The surface that this binder comes to cover is a patchwork of helices, strands and loops, with aromatic, aliphatic and charged side chains lying close together. It belongs to an RES domain-containing protein from Gammaproteobacteria.

Target sequence: MPSGWRIAAPEFASSPDEMMSGEGAYLFGGRWNSKGVRVVYLGSSLAQAAMELLIHLGRADFLNDYYKMKVSFPEALVQHIALADLPEEWREPTMASSVQAVGDQWVTDRSSLILQVPSASVSGEYNYVFNPLHPDATKARFSAITKFTFDPRLVK

Starting binder, a 63-residue minibinder: QFESLFDAFFFDFDFMSDSGREEFLEIFREYRSRTGGGSDREVFRAVLRLARRRRRERRRRRR

Computed backbone of the complex, before any changes:
Amino acid sequence: MPSGWRIAAPEFASSPDEMMSGEGAYLFGGRWNSKGVRVVYLGSSLAQAAMELLIHLGRADFLNDYYKMKVSFPEALVQHIALADLPEEWREPTMASSVQAVGDQWVTDRSSLILQVPSASVSGEYNYVFNPLHPDATKARFSAITKFTFDPRLVK
Amino acid sequence: QFESLFDAFFFDFDFMSDSGREEFLEIFREYRSRTGGGSDREVFRAVLRLARRRRRERRRRRR
């Protein structure tokens, strides 16, 4: 059974529903979604999710407390996108509307609970995009929410 | 520095569009200017509350 990982600050980690709300993506948009389209981003592994967070942390802020949750789902509910079908700009640092349209259309189509996309930040890895409004959302399983901290030796 | 702290509070920031980051930062600067700020965590939470309010008001006006 495949799984993804969600990491959140304490303010956003009080329950699985809060961690899976998609509020940030909804309010501000993301690489694979326009503003007003609700999705949740997951790392394909805990290490991959942690690396994505670490890449964006500038300093000792990665010593803050975080919380982690594993999200498990049936393989049959995962849709894959062939690289040939992606807009050429999918990896660009400036997120293109053509890439956002991929996720927007996927949500509109309601074709799957999970969309597997390549990670722009961690080459060779994947992210999962989760549609919390999909009818199959009740088939996802959530682990306990537990504290996550980076190894303090990363502060040098 | 603020962008690093923003990333620390919000896993989704890595996936956030440039326009989304810009809107977040606009709200954050406005809040700090008006209130003198507080701890970075308090300011960040307040910015998210304000963003939710803006979203609700836009939806209400369209109805």

All structures here are computed, and each change in binding reflects how a prediction model rates that variant's interface, with nothing measured. Every step mutates the current lead, the best design so far, and is compared with it. All mutations are in the binder.

D18P changes binder Asp18, in the third helix. It has no known partners, since the starting design cannot be placed reliably on the target. Would you expect this mutation to loosen the binder's hold? No, the predicted hold is about the same. The variant has no dependable placement either, so there are no contacts to interpret, and the starting design stays.

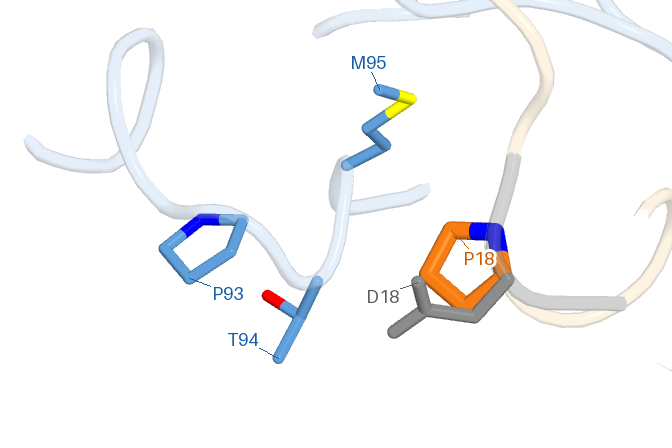
D18P near target Pro93, Thr94 and Met95, with the old side chain in gray, the new one in orange and the target's residues in blue. Here and below, any dashes link polar atoms that lie close in one sampled model; the discussion ignores those that don't recur across predictions.

S17P and R55L together replace a loop serine and an arginine in the fourth helix, neither with established contacts. What do you predict for complex formation? It is predicted to be favored, and this variant becomes the current lead. The binder now settles into a definite position, with Pro17 against target Gly29, Gly30 and Met95, and Leu55 against target Tyr26, Leu27, Lys35 and Gly36. Proline may steady the loop while leucine covers a largely nonpolar patch, but their contributions cannot be separated.

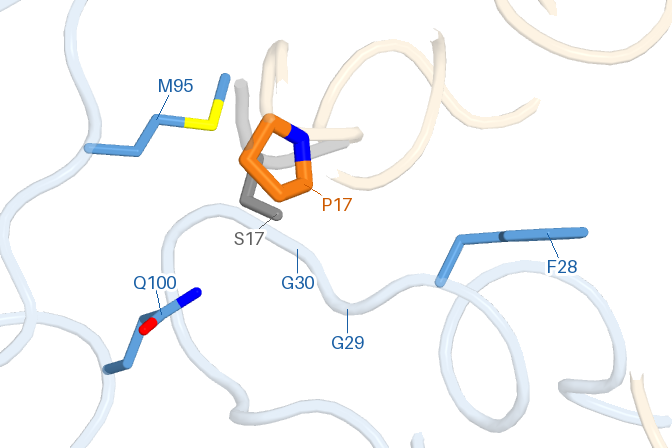
S17P with target Phe28, Gly29, Gly30, Met95 and Gln100.

Q1S alters the binder's first residue, which makes no lasting contact with the target. Does binding go down? No, predicted binding stays about level, and the mutation is dropped. Ser1 also finds no steady partner. Binder Leu48 loses its contact with target Phe28, apparently at little cost.

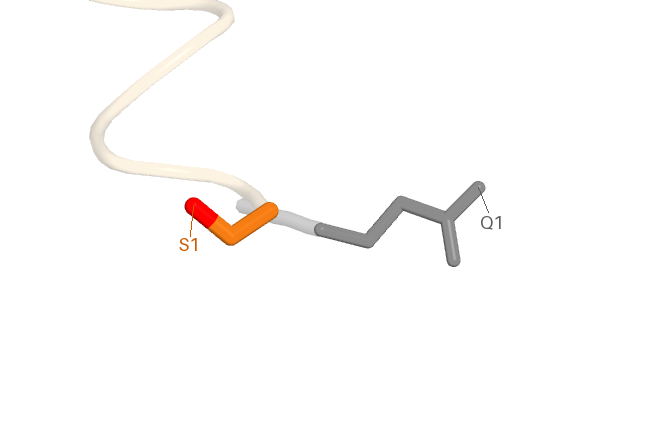
Q1S, with no target residue close enough to be drawn.

F24R replaces binder Phe24, which rests against target Phe28 from the third helix. Is binding worse or better? It is predicted to be far worse, so the current lead stays. The model can no longer place the binder with confidence. A flexible, charged arginine is probably a poor substitute where two aromatic rings meet.

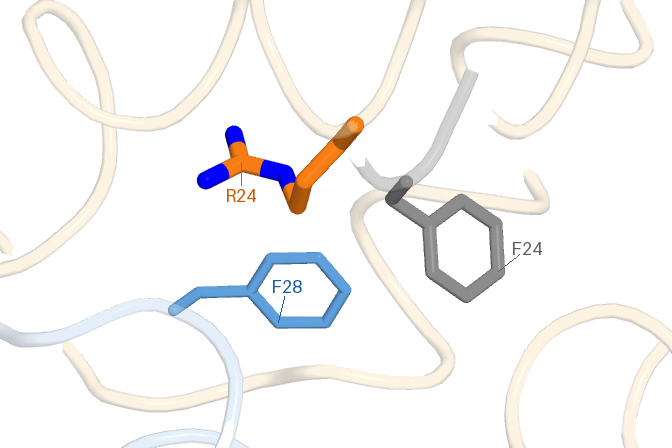
F24R with target Phe28.

F11V shrinks binder Phe11, in the second helix, where it touches target His56. Would you expect the hold to loosen? No, the modelled hold is roughly unchanged, and Phe11 is kept. Val11 has no stable contact, while binder Asp7 now lies against His56. In this arrangement, the ring seems to contribute little.

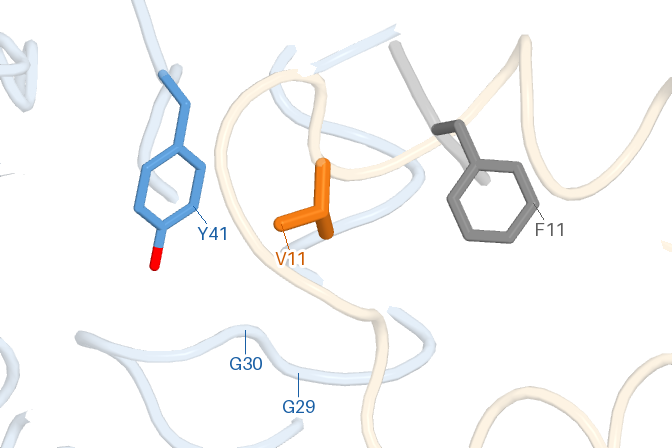
F11V with target Gly29, Gly30 and Tyr41, the old binder laid onto the new pose.

E23N changes binder Glu23, a third-helix residue that forms a salt bridge with target Lys35. How should complex formation respond? It is predicted to be strongly disfavored, and the mutation is discarded. The binder's position becomes uncertain. Asparagine is shorter and neutral, so the likely cause is the loss of a charge pair that helps to locate this helix.

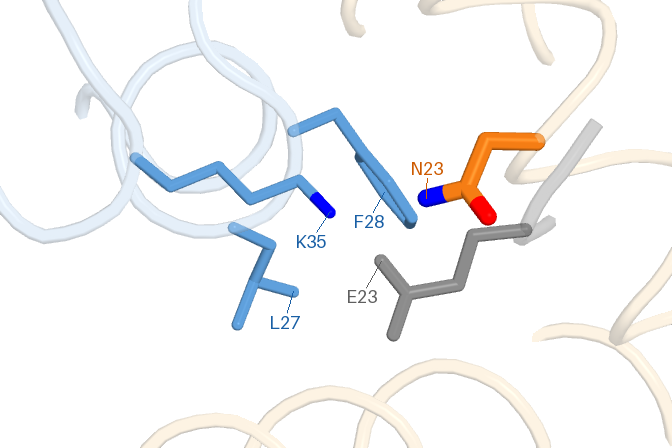
E23N with target Leu27, Phe28 and Lys35.

A51V enlarges binder Ala51, which sits against target Leu27 and Phe28 from the fourth helix. Does binding drop? Yes, predicted binding drops sharply, and alanine stays. No reliable complex emerges. The helix probably passes too close to the target here to admit a branched side chain, and valine is also less suited to helices.

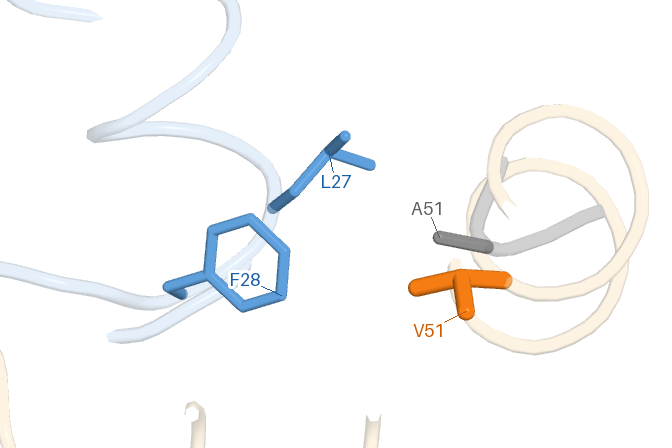
A51V with target Leu27 and Phe28.

F10G removes the side chain of binder Phe10, a loop residue that only grazes target Phe28. Is binding worse or better? Better, by prediction, and this becomes the current lead. Gly10 just brushes target Leu53, but its surroundings rearrange. Binder Asp7, Ala8 and Phe9 gain contacts with target Asp61, Glu11 and Phe28, respectively, while binder Arg41 leaves Glu11. Binder Phe11 also has a new set of neighbors. Glycine's flexibility may let this stretch of the chain settle more closely onto the target.

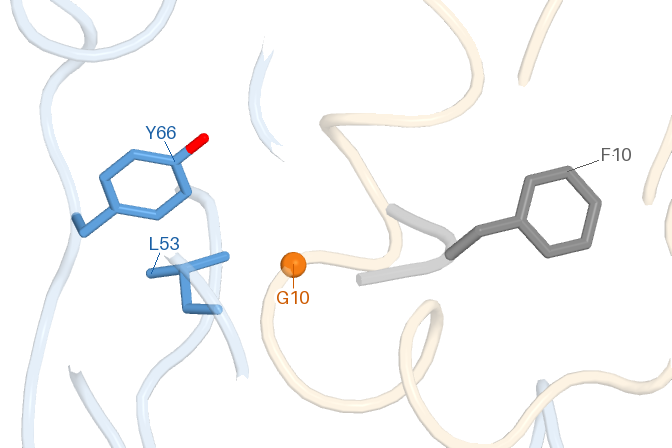
F10G with target Leu53 and Tyr66, the old binder laid onto the new pose.

F11R and F44L come as a pair. Binder Phe11 now nestles among target Ile7, Tyr41, Leu42, Gly43, Ala49 and Glu52, while binder Phe44, in the fourth helix, touches target Phe12. Would you expect the hold to loosen? Yes, it is predicted to loosen greatly, and neither mutation is kept. Leu44 still reaches Phe12, but Arg11 lies along target Arg6, Ile7 and Ala8, close to Arg6's like charge. Binder Phe13 and Asp14 lose contacts with target His56. Vacating the pocket is a plausible cause, although this step cannot divide the blame.

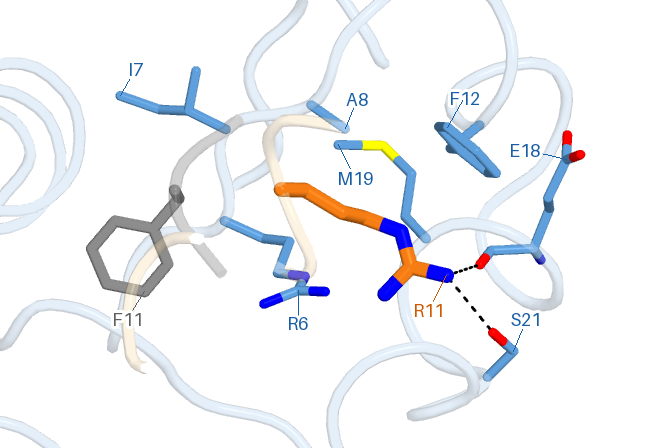
F11R with nearby target residues including Arg6, Ile7, Ala8 and Phe12.

F11R by itself replaces the same binder ring in its pocket by target Tyr41 and Ala49. What is your prediction for complex formation? It is computed to be strongly disfavored, and the current lead stands. The binder has no trustworthy placement, so this mutation is damaging even without F44L. Position 11 tolerated valine in the earlier arrangement, but it now occupies a largely nonpolar site that probably suits a charge poorly.

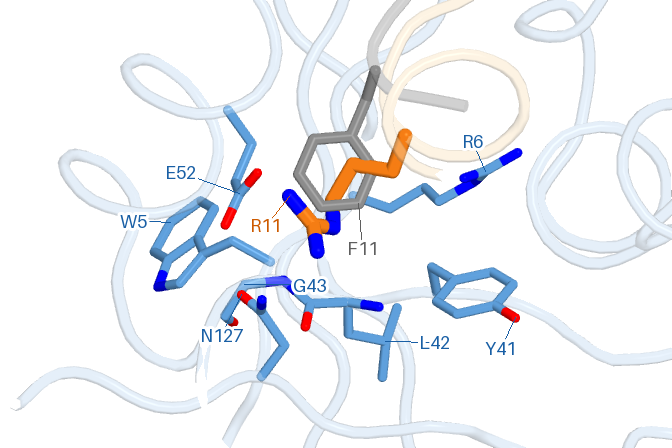
F11R with target residues including Arg6, Tyr41, Leu42, Gly43 and Glu52.

L48F enlarges binder Leu48, which contacts target Phe12, Leu27 and Phe28 from the fourth helix. Does binding go down? Yes, predicted binding falls, and leucine is retained. Phe48 keeps those partners and adds target Glu23 and Gly24, but binder Phe9 loses Gly24 and binder Phe44 loses Phe12. The larger ring seems to gain its contacts by displacing its neighbors.

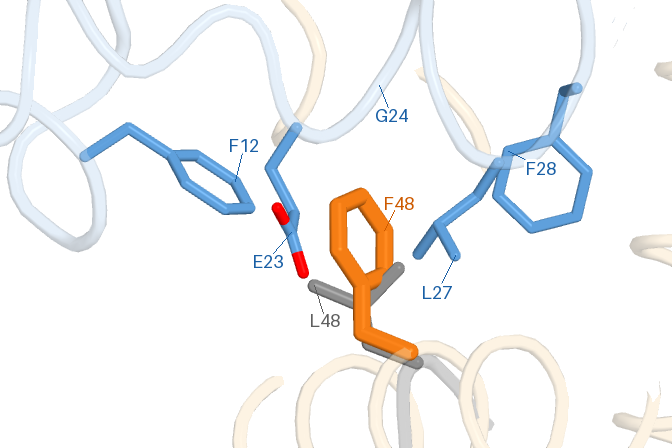
L48F with target Phe12, Glu23, Gly24, Leu27 and Phe28.

A51V is tried again, now alongside Gly10, with binder Ala51 still against target Leu27 and Phe28. Is binding worse or better this time? It is again predicted to be far worse, and the mutation is set aside. Once more the binder cannot be positioned reliably. The same result in two backgrounds supports the idea that space here is tight.

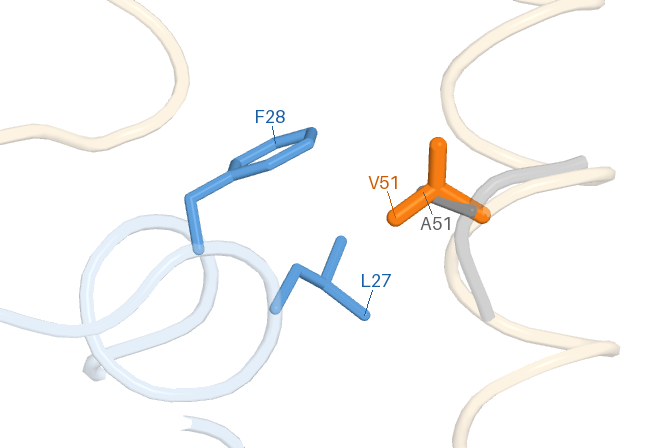
A51V with target Leu27 and Phe28, the variant laid onto the earlier design's pose.

F15W changes binder Phe15, in the second helix. Its ring lies against target Tyr41 and Asn127, and its backbone hydrogen-bonds to that of target Arg31. Would you expect a looser hold? Yes, the predicted hold is much looser, so Phe15 stays. Trp15 preserves these interactions and also reaches target Gly30 and Glu52, while binder Phe11 loses Glu52 and binder Ala8 loses target Glu11. The bulkier ring may push the surrounding chain out of its best fit.

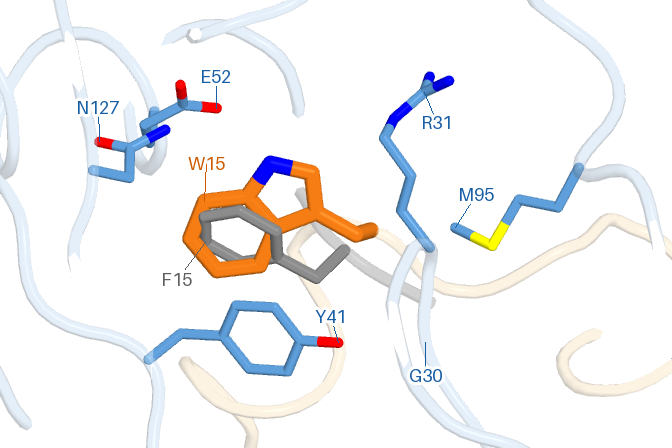
F15W with target residues including Gly30, Arg31, Tyr41, Glu52 and Asn127.

F15V puts a smaller side chain in place of the binder ring that touches target Tyr41 and Asn127. What happens to complex formation? It is predicted to be heavily disfavored, and the current lead is unchanged. Val15 touches only target Gly30, the backbone bond to Arg31 disappears, and binder Phe11 loses Tyr41 too. Valine is nonpolar but probably too short to fill this site.

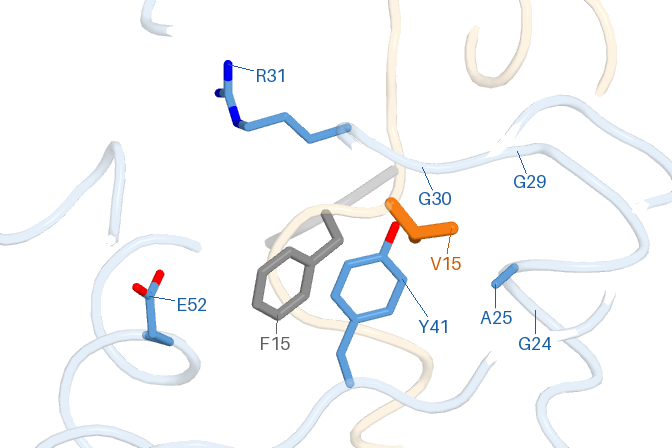
F15V with target residues including Gly30, Arg31, Tyr41 and Glu52.

F11R and R21K combine a change to binder Phe11, in its pocket by target Tyr41, with one to binder Arg21, which skims target His56 from the third helix. Does binding fall? Yes, predicted binding falls steeply, and both mutations are dropped. Arg11 hydrogen-bonds to the backbones of target Ile7 and Ala49 but again sits near the positive Arg6, while Lys21 has no steady partner. Since F11R alone was so costly, it could account for the result, which Lys21 does not rescue.

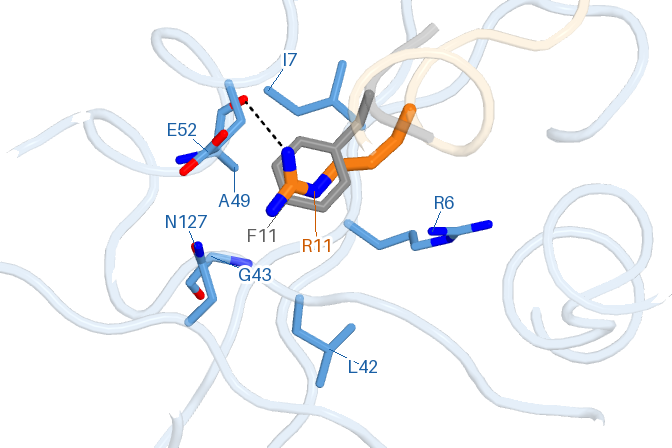
F11R with target residues including Arg6, Ile7, Ala49 and Glu52.

D14W replaces binder Asp14, in the second helix. It hydrogen-bonds to target His56 and Ser121 and lies against target Glu52, whose negative charge it shares. Is binding worse or better? Worse, in the prediction, so aspartate remains. Trp14 contacts target Glu52, Leu53 and His56, with a backbone hydrogen bond to His56. The charge conflict is gone, but so is the Ser121 bond, and nearby binder contacts shift. Tryptophan may be too large for this spot.

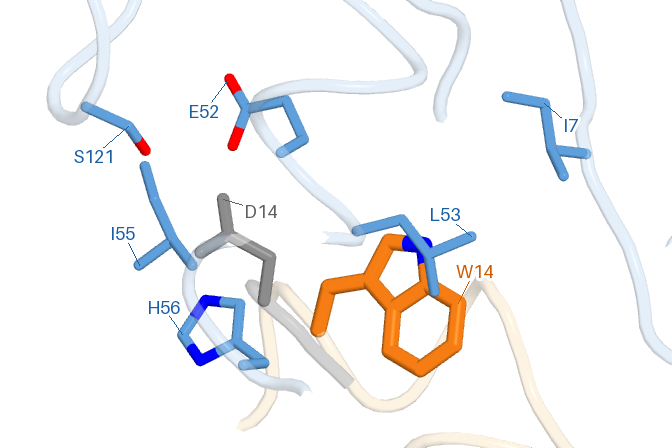
D14W with target residues including Glu52, Leu53, His56 and Ser121.

F15Y adds a hydroxyl to the binder ring lying against target Tyr41 and Asn127. Would you expect the hold to loosen? Yes, the computed hold loosens greatly, and the mutation is not kept. Tyr15 retains the old interactions, touches target Glu52 and hydrogen-bonds to Asn127. Binder Asp7, Ala8 and Phe9 each lose a contact, but the contacts do not clearly explain so large a decline. Perhaps even a hydroxyl strains the fit.

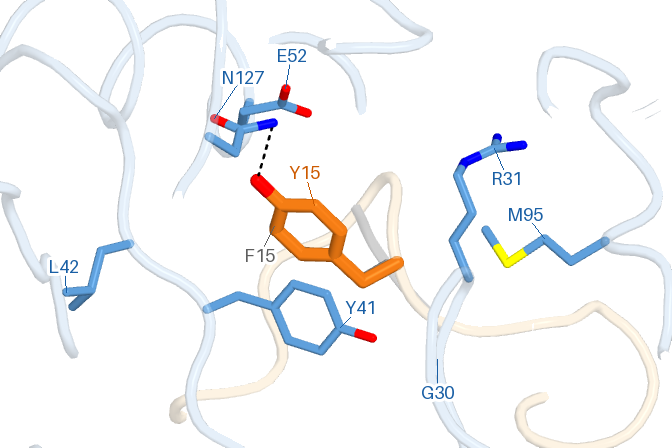
F15Y with target residues including Arg31, Tyr41, Glu52 and Asn127.

D14V returns to binder Asp14, with its hydrogen bonds to target His56 and Ser121 and its like-charged neighbor Glu52. What do you predict for complex formation? It is predicted to be strongly favored, and this variant becomes the current lead. Val14 lies against target Glu52, Leu53 and His56, and its backbone hydrogen-bonds to His56. Binder Asp7 moves away from the like-charged target Asp61 and forms a backbone hydrogen bond to target Tyr66, while binder Asp12 bonds to the backbone of target Gly24. Tryptophan also removed the charge and had the same direct partners, so valine's compact shape probably matters as well.

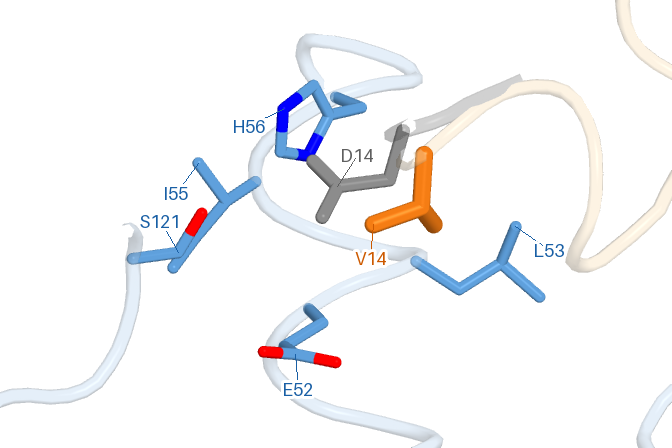
D14V with target residues including Glu52, Leu53, His56 and Ser121.

F15Q puts a polar side chain in place of binder Phe15, which still touches target Tyr41 and Asn127 and bonds to the Arg31 backbone. Does binding go down? Yes, predicted binding goes down a long way, and the current lead stays. Gln15 keeps the backbone bond and the Tyr41 contact but loses Asn127, and binder Val14 loses its hydrogen bond to target His56. Together with the other replacements, this suggests that the site needs both the size and the nonpolar character of phenylalanine.

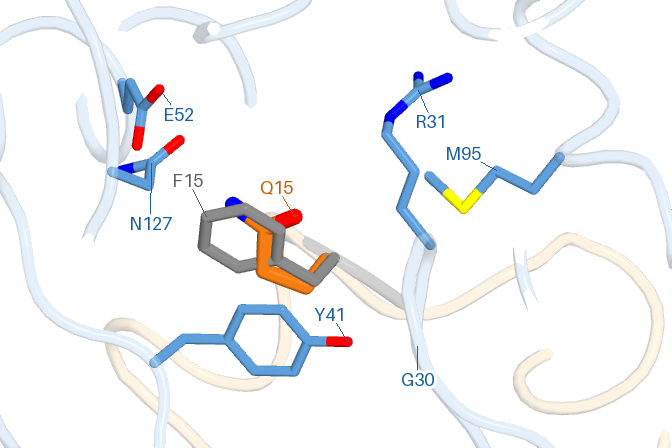
F15Q with target residues including Arg31, Tyr41, Glu52 and Asn127.

The best design overall carries F10G, D14V, S17P and R55L. It has a confidently modelled interface and is predicted to bind far better than the start.

Final binder: QFESLFDAFGFDFVFMPDSGREEFLEIFREYRSRTGGGSDREVFRAVLRLARRRLRERRRRRR

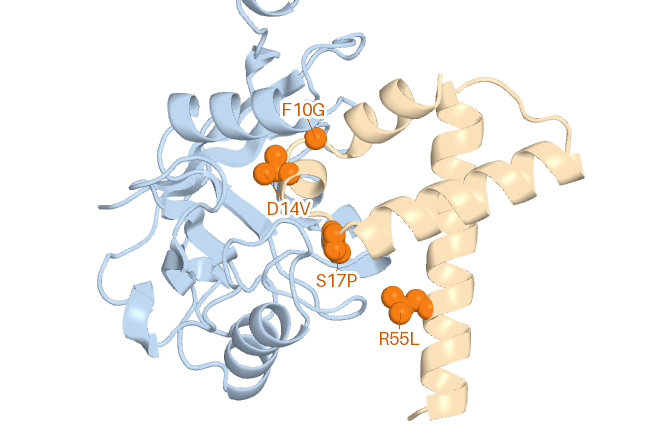
The whole final complex, with the target in pale blue, the binder in pale orange and the side chains that differ from the start as orange spheres.

Against this target, the predictions favor closely fitted nonpolar side chains in the binder's second helix. Phe11 fills the pocket by target Tyr41, Leu42, Gly43 and Ala49, a compact, uncharged Val14 meets target Glu52, Leu53 and His56, and Phe15 lies against target Tyr41 and Asn127. Just before them, glycine is preferred to phenylalanine at position 10, probably for its flexibility.

The predictions also favor covering the patch around target Leu27 and Phe28 with an aromatic Phe24, a medium-sized Leu48 and a small Ala51, while binder Glu23 supplies a negative charge for target Lys35. Binder Pro17, by target Gly29, Gly30 and Met95, and Leu55, by target Tyr26 and Gly36, are supported as a pair.

The changes to avoid, by these predictions, are arginine at binder positions 11 and 24, loss of the acid at 23, aspartate or tryptophan at 14, extra bulk at 48 or 51, and every replacement tried for Phe15. Added contacts alone are a poor guide here, since several larger side chains touch more of the target yet are predicted to bind worse.